Q: A phenylalanine on the target lies against a pair of alanines and a methionine from the binder. Which proteins are these?

A: The target is an HTH arsR-type domain-containing protein from Candidatus Dojkabacteria bacterium, possibly one domain of it. The binder is a helical 64-residue minibinder that touches it mainly through helix 2. All structures here are computed, and every binding outcome is judged from them rather than measured.

Q: Here is the target sequence: MLSKLFISKVRIKMLNQFLMDPQQEYHVRGLVRILEEEINAVRRELQNLESAGILISKRKGNKLFYKLDESCRYLVDLTRLMYQDRDDIVEIHTAISKVSNIQMALITENYLKNSYEHDYDIDMLILGEVDVNELTVAIKKIEEKLGKELRVTVLHQKDLEFSYKKRDDFLLNILRGDKIFLIGSDKDLI

And here is the starting binder, our first parent sequence: MADKLLKKIKSLYKSSKNAMIKAMFLRLYYELNRAKDKGKFNKEFKIKFYKKLRIALIKEKKLD

This is the structural model for those sequences.
Amino acid sequence: MLSKLFISKVRIKMLNQFLMDPQQEYHVRGLVRILEEEINAVRRELQNLESAGILISKRKGNKLFYKLDESCRYLVDLTRLMYQDRDDIVEIHTAISKVSNIQMALITENYLKNSYEHDYDIDMLILGEVDVNELTVAIKKIEEKLGKELRVTVLHQKDLEFSYKKRDDFLLNILRGDKIFLIGSDKDLI
Amino acid sequence: MADKLLKKIKSLYKSSKNAMIKAMFLRLYYELNRAKDKGKFNKEFKIKFYKKLRIALIKEKKLD
């Protein structure tokens, strides 16, 4: 999707690299190695992203290092856009779109950042009158393509309403974190 | 064998009212399903699986 909006593959790769680890600095030769791109293409895109206000540079000795400019107003929006174009996110969306009766499906911060605190943390929350057998087939296909297991749960509307009445930290923490809606929107969670 | 246990876990998931507990039961359901599909529903798996299931049941009882 993004490759058709942005002509430069190097720019997309570079944005992903910086947004994946927002505090990391890179020098030019390090990025050339990481991105597996030609050095002159990397230099041009670094300069383009700096002039756009997305990156800042800092000289350390003879080397020029780049990092995200934390003052850039649209870094959050850009990060969310880049999440939607991730190959794994696209694969998940494709598979679950074939499952009947999903009212809403979201990918949690746990999945997006590969960060888990509790053994009950989940990757994907689904809302709807979903057939668990049909979902199991779709999840199996996703897991085979991704090469990893997914932590998925399904709630009905009544389960959501009950959790809100109890002020359940489990659901509230999912709702307050970063997330991507694959089906439906935050309006389905009221 | 595994099919009977899968039905039981699915029933526990459906009957639970707590979102965290429902997540734990559905995760166990998929773990068991993967083991069945890969032919890994053996004694070693069963010991670890039943330990996890017992933990989930204890947590559910504490929340009720």
């Amino acid at each position: 999707m993004l490759s058709k909006l942005f002509i430069s593959k190097v720019r997309i790769k570079m944005l992903n690299q910086f947004l994946m680890d927002p505090q990391q600095e890179y020098h030019v030769r390090g990025l050339v190695r990481i991105l597996e791109e030609e050095i002159n293409a990397v230099r041009r895109e670094l300069q383009n992203l700096e002039s756009a206000g997305i990156l800042i540079s800092k000289r350390k000795g003879n080397k020029l290092f780049y990092k995200l400019d934390e003052s850039c107003r649209y870094l959050v929006d850009l990060t969310r856009l880049m999440y939607q174009d991730r190959d794994d996110i696209v694969e998940i969306h494709t598979a679950i779109s074939k499952v009947s009766n999903i009212q809403m499906a979201l990918i949690t911060e746990n999945y997006l950042k590969n960060s888990y605190e509790h053994d009950y943390d989940i990757d994907m929350l689904i809302l709807g009158e979903v057939d668990v057998n049909e979902l199991t087939v779709a999840i199996k296909k996703i897991e085979e393509k991704l090469g990893k297991e997914l932590r998925v749960t399904v709630l009905h509307q009544k389960d959501l309403e009950f959790s809100y009445k109890k002020r359940d930290d489990f659901l509230l923490n999912i709702l307050r974190g970063d997330k991507i809606f694959l089906i439906g929107s935050d309006k389905d969670l009221i | 064998m595994a099919d009977k246990l899968l039905k039981k876990i699915k029933s526990l998931y459906k009957s639970s009212k707590n979102a965290m507990i429902k997540a734990m039961f559905l995760r166990l359901y998929y773990e068991l399903n993967r083991a069945k599909d890969k032919g890994k529903f053996n004694k070693e798996f069963k010991i670890k699986f039943y330990k996890k299931l017992r933990i989930a049941l204890i947590k559910e009882k504490k929340l009720d």

How is predicted binding affected by A19R?

A: Negatively, and by a lot. In the parent sequence, Ala19 on helix 2 nestles against the target's Leu155 and Phe170. The variant has no reliable docked structure, probably because a long, charged arginine fits poorly into that close hydrophobic contact.

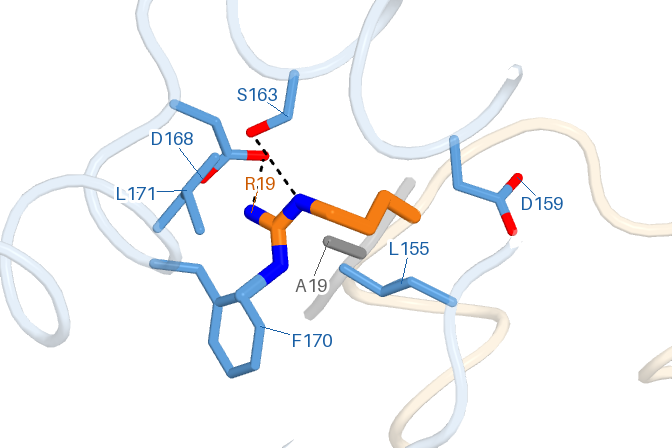
A19R near the target's Leu155 and Phe170, with the old side chain gray, the new one orange and target residues blue. Only one of the repeated predictions is pictured each time, with dashes for its possible hydrogen bonds; the text follows the consensus of the predictions, so the two can differ.

Q: Is K22D/R34W expected to be affinity-enhancing or affinity-reducing?

A: Expected to be strongly reducing. On helix 2, Lys22 forms a salt bridge with the target's Asp159, while Arg34 pairs with the target's Glu143 and Glu149 and hydrogen-bonds to its Leu150 backbone. The variant cannot be placed with confidence. Both substitutions remove a positive charge facing acidic residues, so either could be responsible.

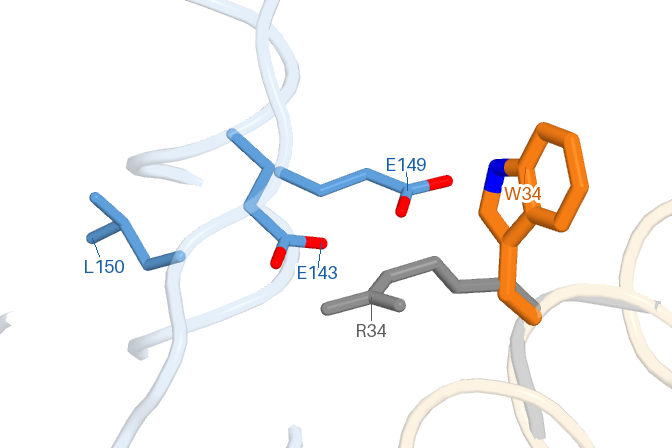
R34W laid onto the parent's pose, beside the target's Glu143, Glu149 and Leu150.

Q: Is A23K harmful or helpful?

A: Very harmful, the predictions suggest. The binder's Ala23 rests on the target's Thr153 and Phe170, and no convincing complex emerges with lysine there. Helix 2 likely runs too close to the target to accommodate the extra length and charge.

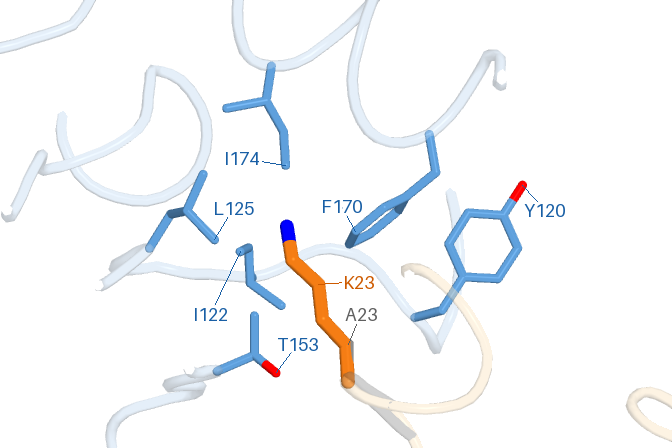
A23K laid onto the parent's pose, near the target's Tyr120, Thr153 and Phe170.

Q: How does L26K affect modelled binding?

A: Very negatively. The binder's Leu26 lies on a target strand at Thr153 and Val154. The variant's position is uncertain, but burying a charge where a hydrophobic side chain covers the strand is plausibly costly.

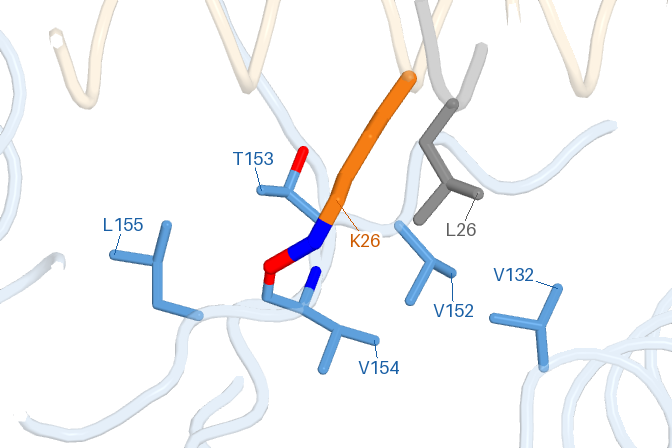
L26K beside the target's Val132, Thr153 and Val154.

Q: Should we expect K22R to enhance affinity or reduce it?

A: To reduce it, though less severely than the earlier substitutions. The binder's Lys22 leans on the target's Leu155 as well as pairing with Asp159. Arginine keeps the charge yet yields no dependable pose, which suggests that side-chain shape matters too.

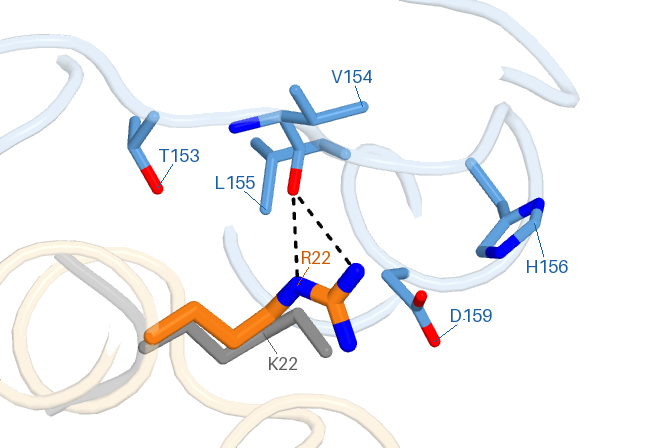
K22R beside the target's Leu155 and Asp159.

Q: Does R27L hurt or help?

A: It helps, according to the predictions, and this variant becomes the parent sequence. Arg27 on helix 2 hydrogen-bonds to the backbone of the target's Asp119, but also presses against the target's Arg151, another positive charge. Leucine gives up the hydrogen bond, still touches Arg151, and adds contacts with the target's Tyr120 and Ile122. The binder's Tyr30 also reaches the target's Ile139. Less repulsion and more hydrophobic contact probably outweigh the lost bond.

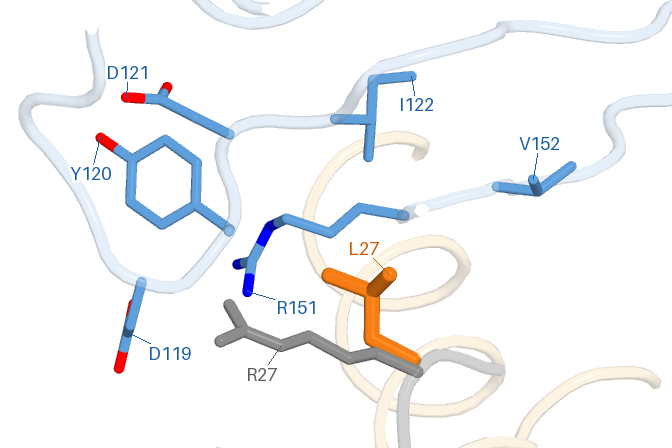
R27L among the target's Asp119, Tyr120, Ile122 and Arg151.

Q: What does M20V/N33M do to predicted binding?

A: It weakens it greatly. On helix 2, Val20 touches the target's Tyr120 and Phe170, as methionine does in the parent sequence. Met33 lies against the target's Thr136 and Lys140, whereas asparagine only grazes Thr136. The binder's Tyr30 loses its contact with the target's Ile139, but these changes do not readily explain so large a drop, and neither substitution can be singled out.

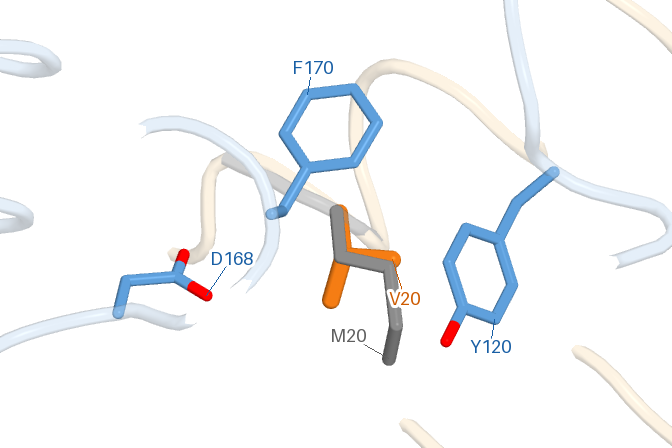
M20V beside the target's Tyr120 and Phe170.

Q: Is K10M/A23E expected to raise affinity or lower it?

A: Expected to lower it sharply. Lys10 on helix 1 touches the target's Val132 and hydrogen-bonds to its Asn133, while the binder's Ala23 sits against the target's Thr153 and Phe170. No trustworthy pose shows what replaces those contacts. Given A23K, crowding by glutamate is a reasonable suspicion, though the methionine may contribute.

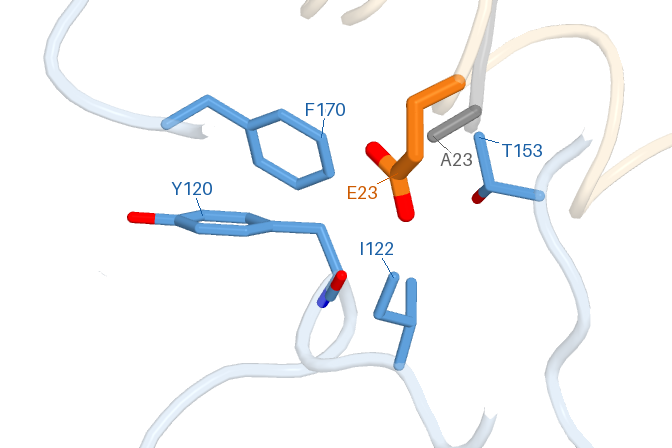
A23E near the target's Tyr120, Ile122, Thr153 and Phe170.

Q: Is K10Q harmful or helpful?

A: Neither, going by the predictions, so the parent sequence keeps Lys10. Glutamine only brushes the target's Val132 and Asn133, which implies that lysine's packing and hydrogen bond there add little.

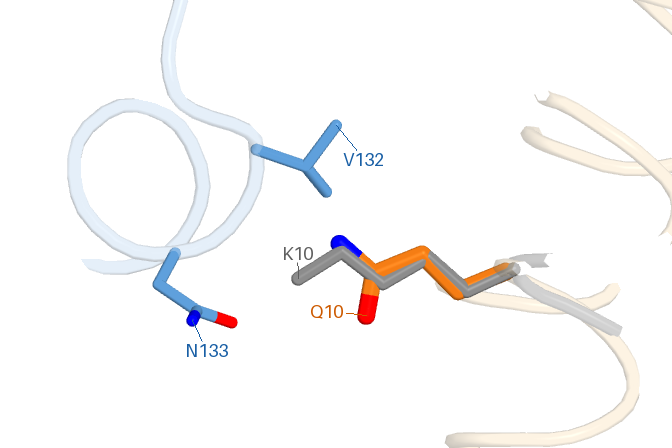
K10Q beside the target's Val132 and Asn133.

Q: How is computed binding affected by L26F/Y30L?

A: Positively, and both substitutions enter the parent sequence alongside R27L. The binder's Phe26 keeps leucine's contacts with the target's Thr153 and Val154 and extends to Val132, Leu135 and Val152. At binder position 30, leucine keeps tyrosine's contact with the target's Ile139 and trades Thr136 for Val152. Elsewhere, the binder's Ala19 gains the target's Leu171, and Lys10 loses its hydrogen bond to the target's Asn133. A larger ring beside a smaller neighbour may fill the hydrophobic groove between target helix and strand better, but the credit belongs to the pair.

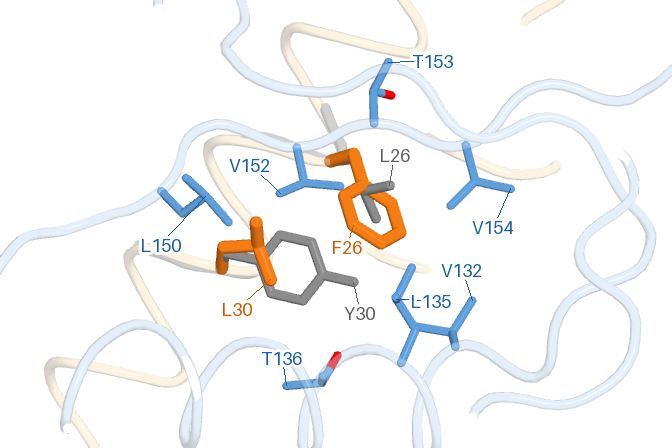
L26F/Y30L against the target's Val132, Leu135, Val152 and Val154.

Q: Is N18S expected to be affinity-enhancing or affinity-reducing?

A: Expected to be neither, and it is not carried forward. Asn18, in the loop before helix 2, skims the target's Asp168, and serine makes similarly faint contact with Asp168 and Phe162. The binder's Ala19 gains a backbone hydrogen bond to the target's Asp168 but loses touch with Leu171, apparently an even exchange.

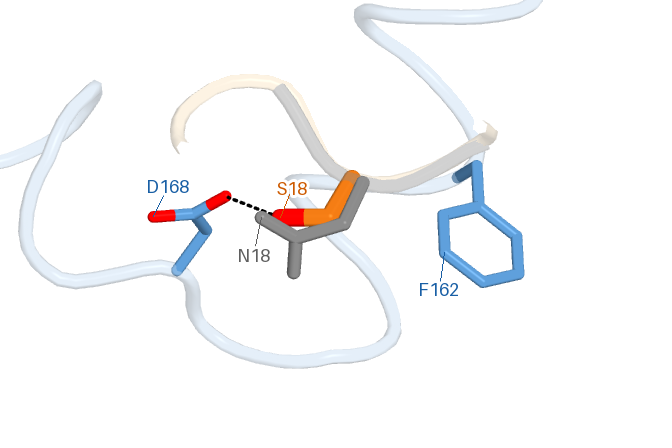
N18S near the target's Phe162 and Asp168.

Q: Would M20R/N33K help or harm?

A: It is predicted to do considerable harm. In the parent sequence, Met20 lies against the target's Tyr120 and Phe170, and Asn33 now rests on the target's Thr136. The variant has no well-defined placement. Arginine may suit the aromatic patch poorly, or lysine may be repelled by the target's Lys140, but the two effects cannot be separated.

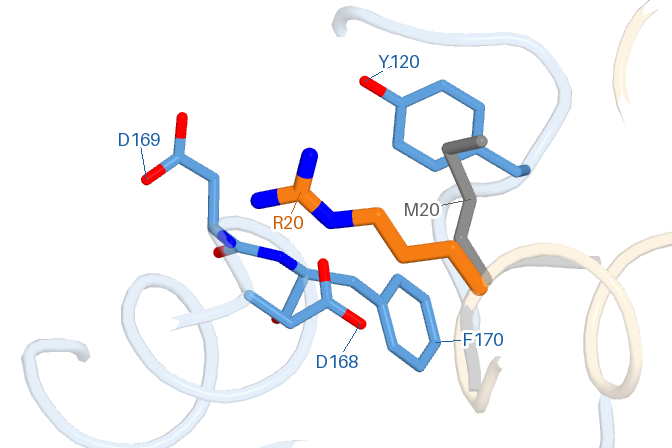
M20R laid onto the parent's pose, near the target's Tyr120, Asp168 and Phe170.

Q: How is predicted binding affected by I58E?

A: It isn't, really, and the parent sequence stays as it is. Position 58 on helix 3 makes no consistent target contact with either side chain, which probably explains the tolerance. The binder's Tyr29 picks up a hydrogen bond to the target's Asn133, and Ala19 loses the target's Leu171, with no clear net effect.

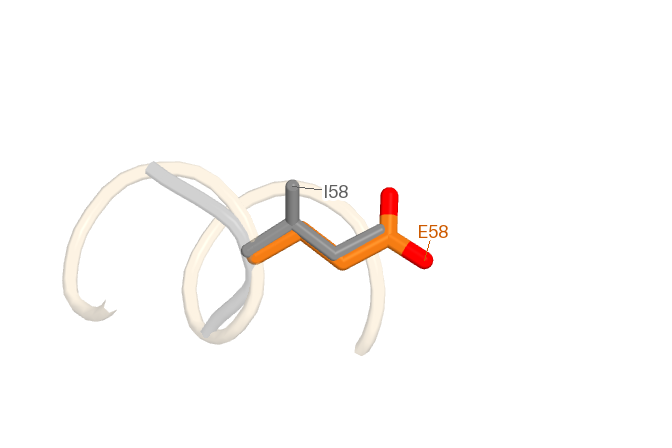
I58E, with no target residue close enough to be drawn.

Q: Is L30E expected to enhance affinity or reduce it?

A: Expected to reduce it. The binder's Leu30 contacts the target's Ile139 and Val152, whereas glutamate touches and hydrogen-bonds to the target's Thr136 instead. That polar bond seems a poor return for the lost hydrophobic packing.

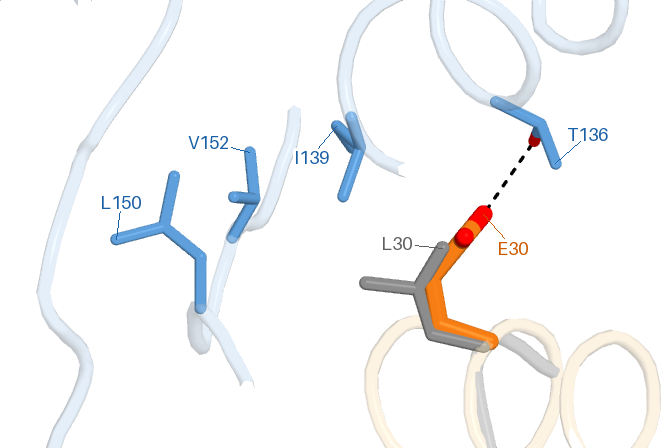
L30E near the target's Thr136, Ile139 and Val152.

Q: Is L30F/R34E harmful or helpful?

A: Very harmful, by prediction. The parent sequence has Leu30 on the target's Ile139 and Val152, and Arg34 bridging the target's Glu143 and Glu149. The variant has no credible docked arrangement. Glutamate would plausibly repel those acids, and phenylalanine might crowd the binder's Phe26, but neither substitution is tested alone.

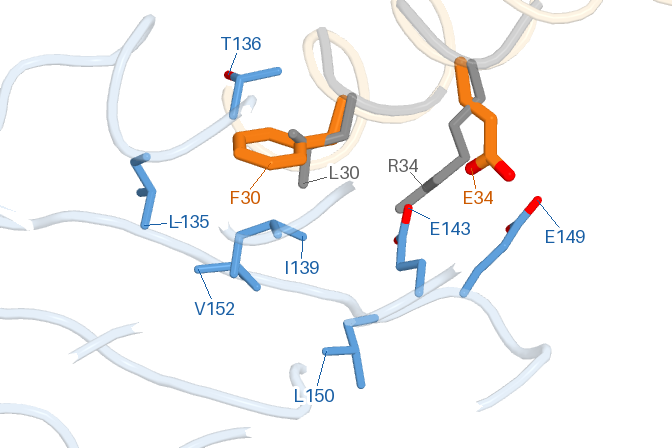
L30F/R34E near the target's Ile139, Glu143, Glu149 and Val152.

Q: Which design comes out best overall?

A: The one carrying L26F/R27L/Y30L, which has a confidently modelled interface and is predicted to bind far better than the starting binder. Its sequence is: MADKLLKKIKSLYKSSKNAMIKAMFFLLYLELNRAKDKGKFNKEFKIKFYKKLRIALIKEKKLD

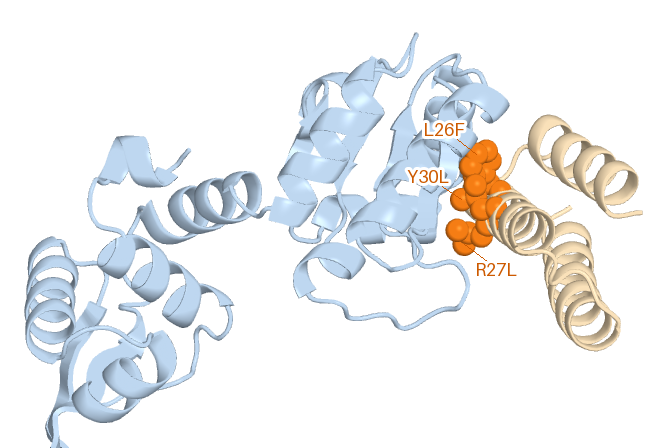
The whole final complex, with the target pale blue, the binder pale orange and the L26F/R27L/Y30L side chains as orange spheres.

Q: So what does this target want from a binder?

A: The predictions favor a helix with a hydrophobic centre flanked by complementary charges. At the centre, they favor the binder's Phe26 and Leu30 together in the groove lined by the target's Val132, Leu135, Ile139 and Val152. They also prefer leucine to arginine at binder position 27, beside the target's Arg151. Against the target's Phe170, they favor small alanines at binder positions 19 and 23. The binder's Met20 and Asn33 look worth keeping, although they are only ever changed together.

For charge, the predictions favor lysine at binder position 22, facing the target's Asp159, where even arginine does worse. They also favor the binder's Arg34 facing the target's Glu143 and Glu149, though that evidence comes from double substitutions. Binder positions 10, 18 and 58 tolerate the substitutions tried. The main things to avoid are charged side chains at binder positions 19, 23, 26 and 30 and, probably, acids opposite the target's own acids.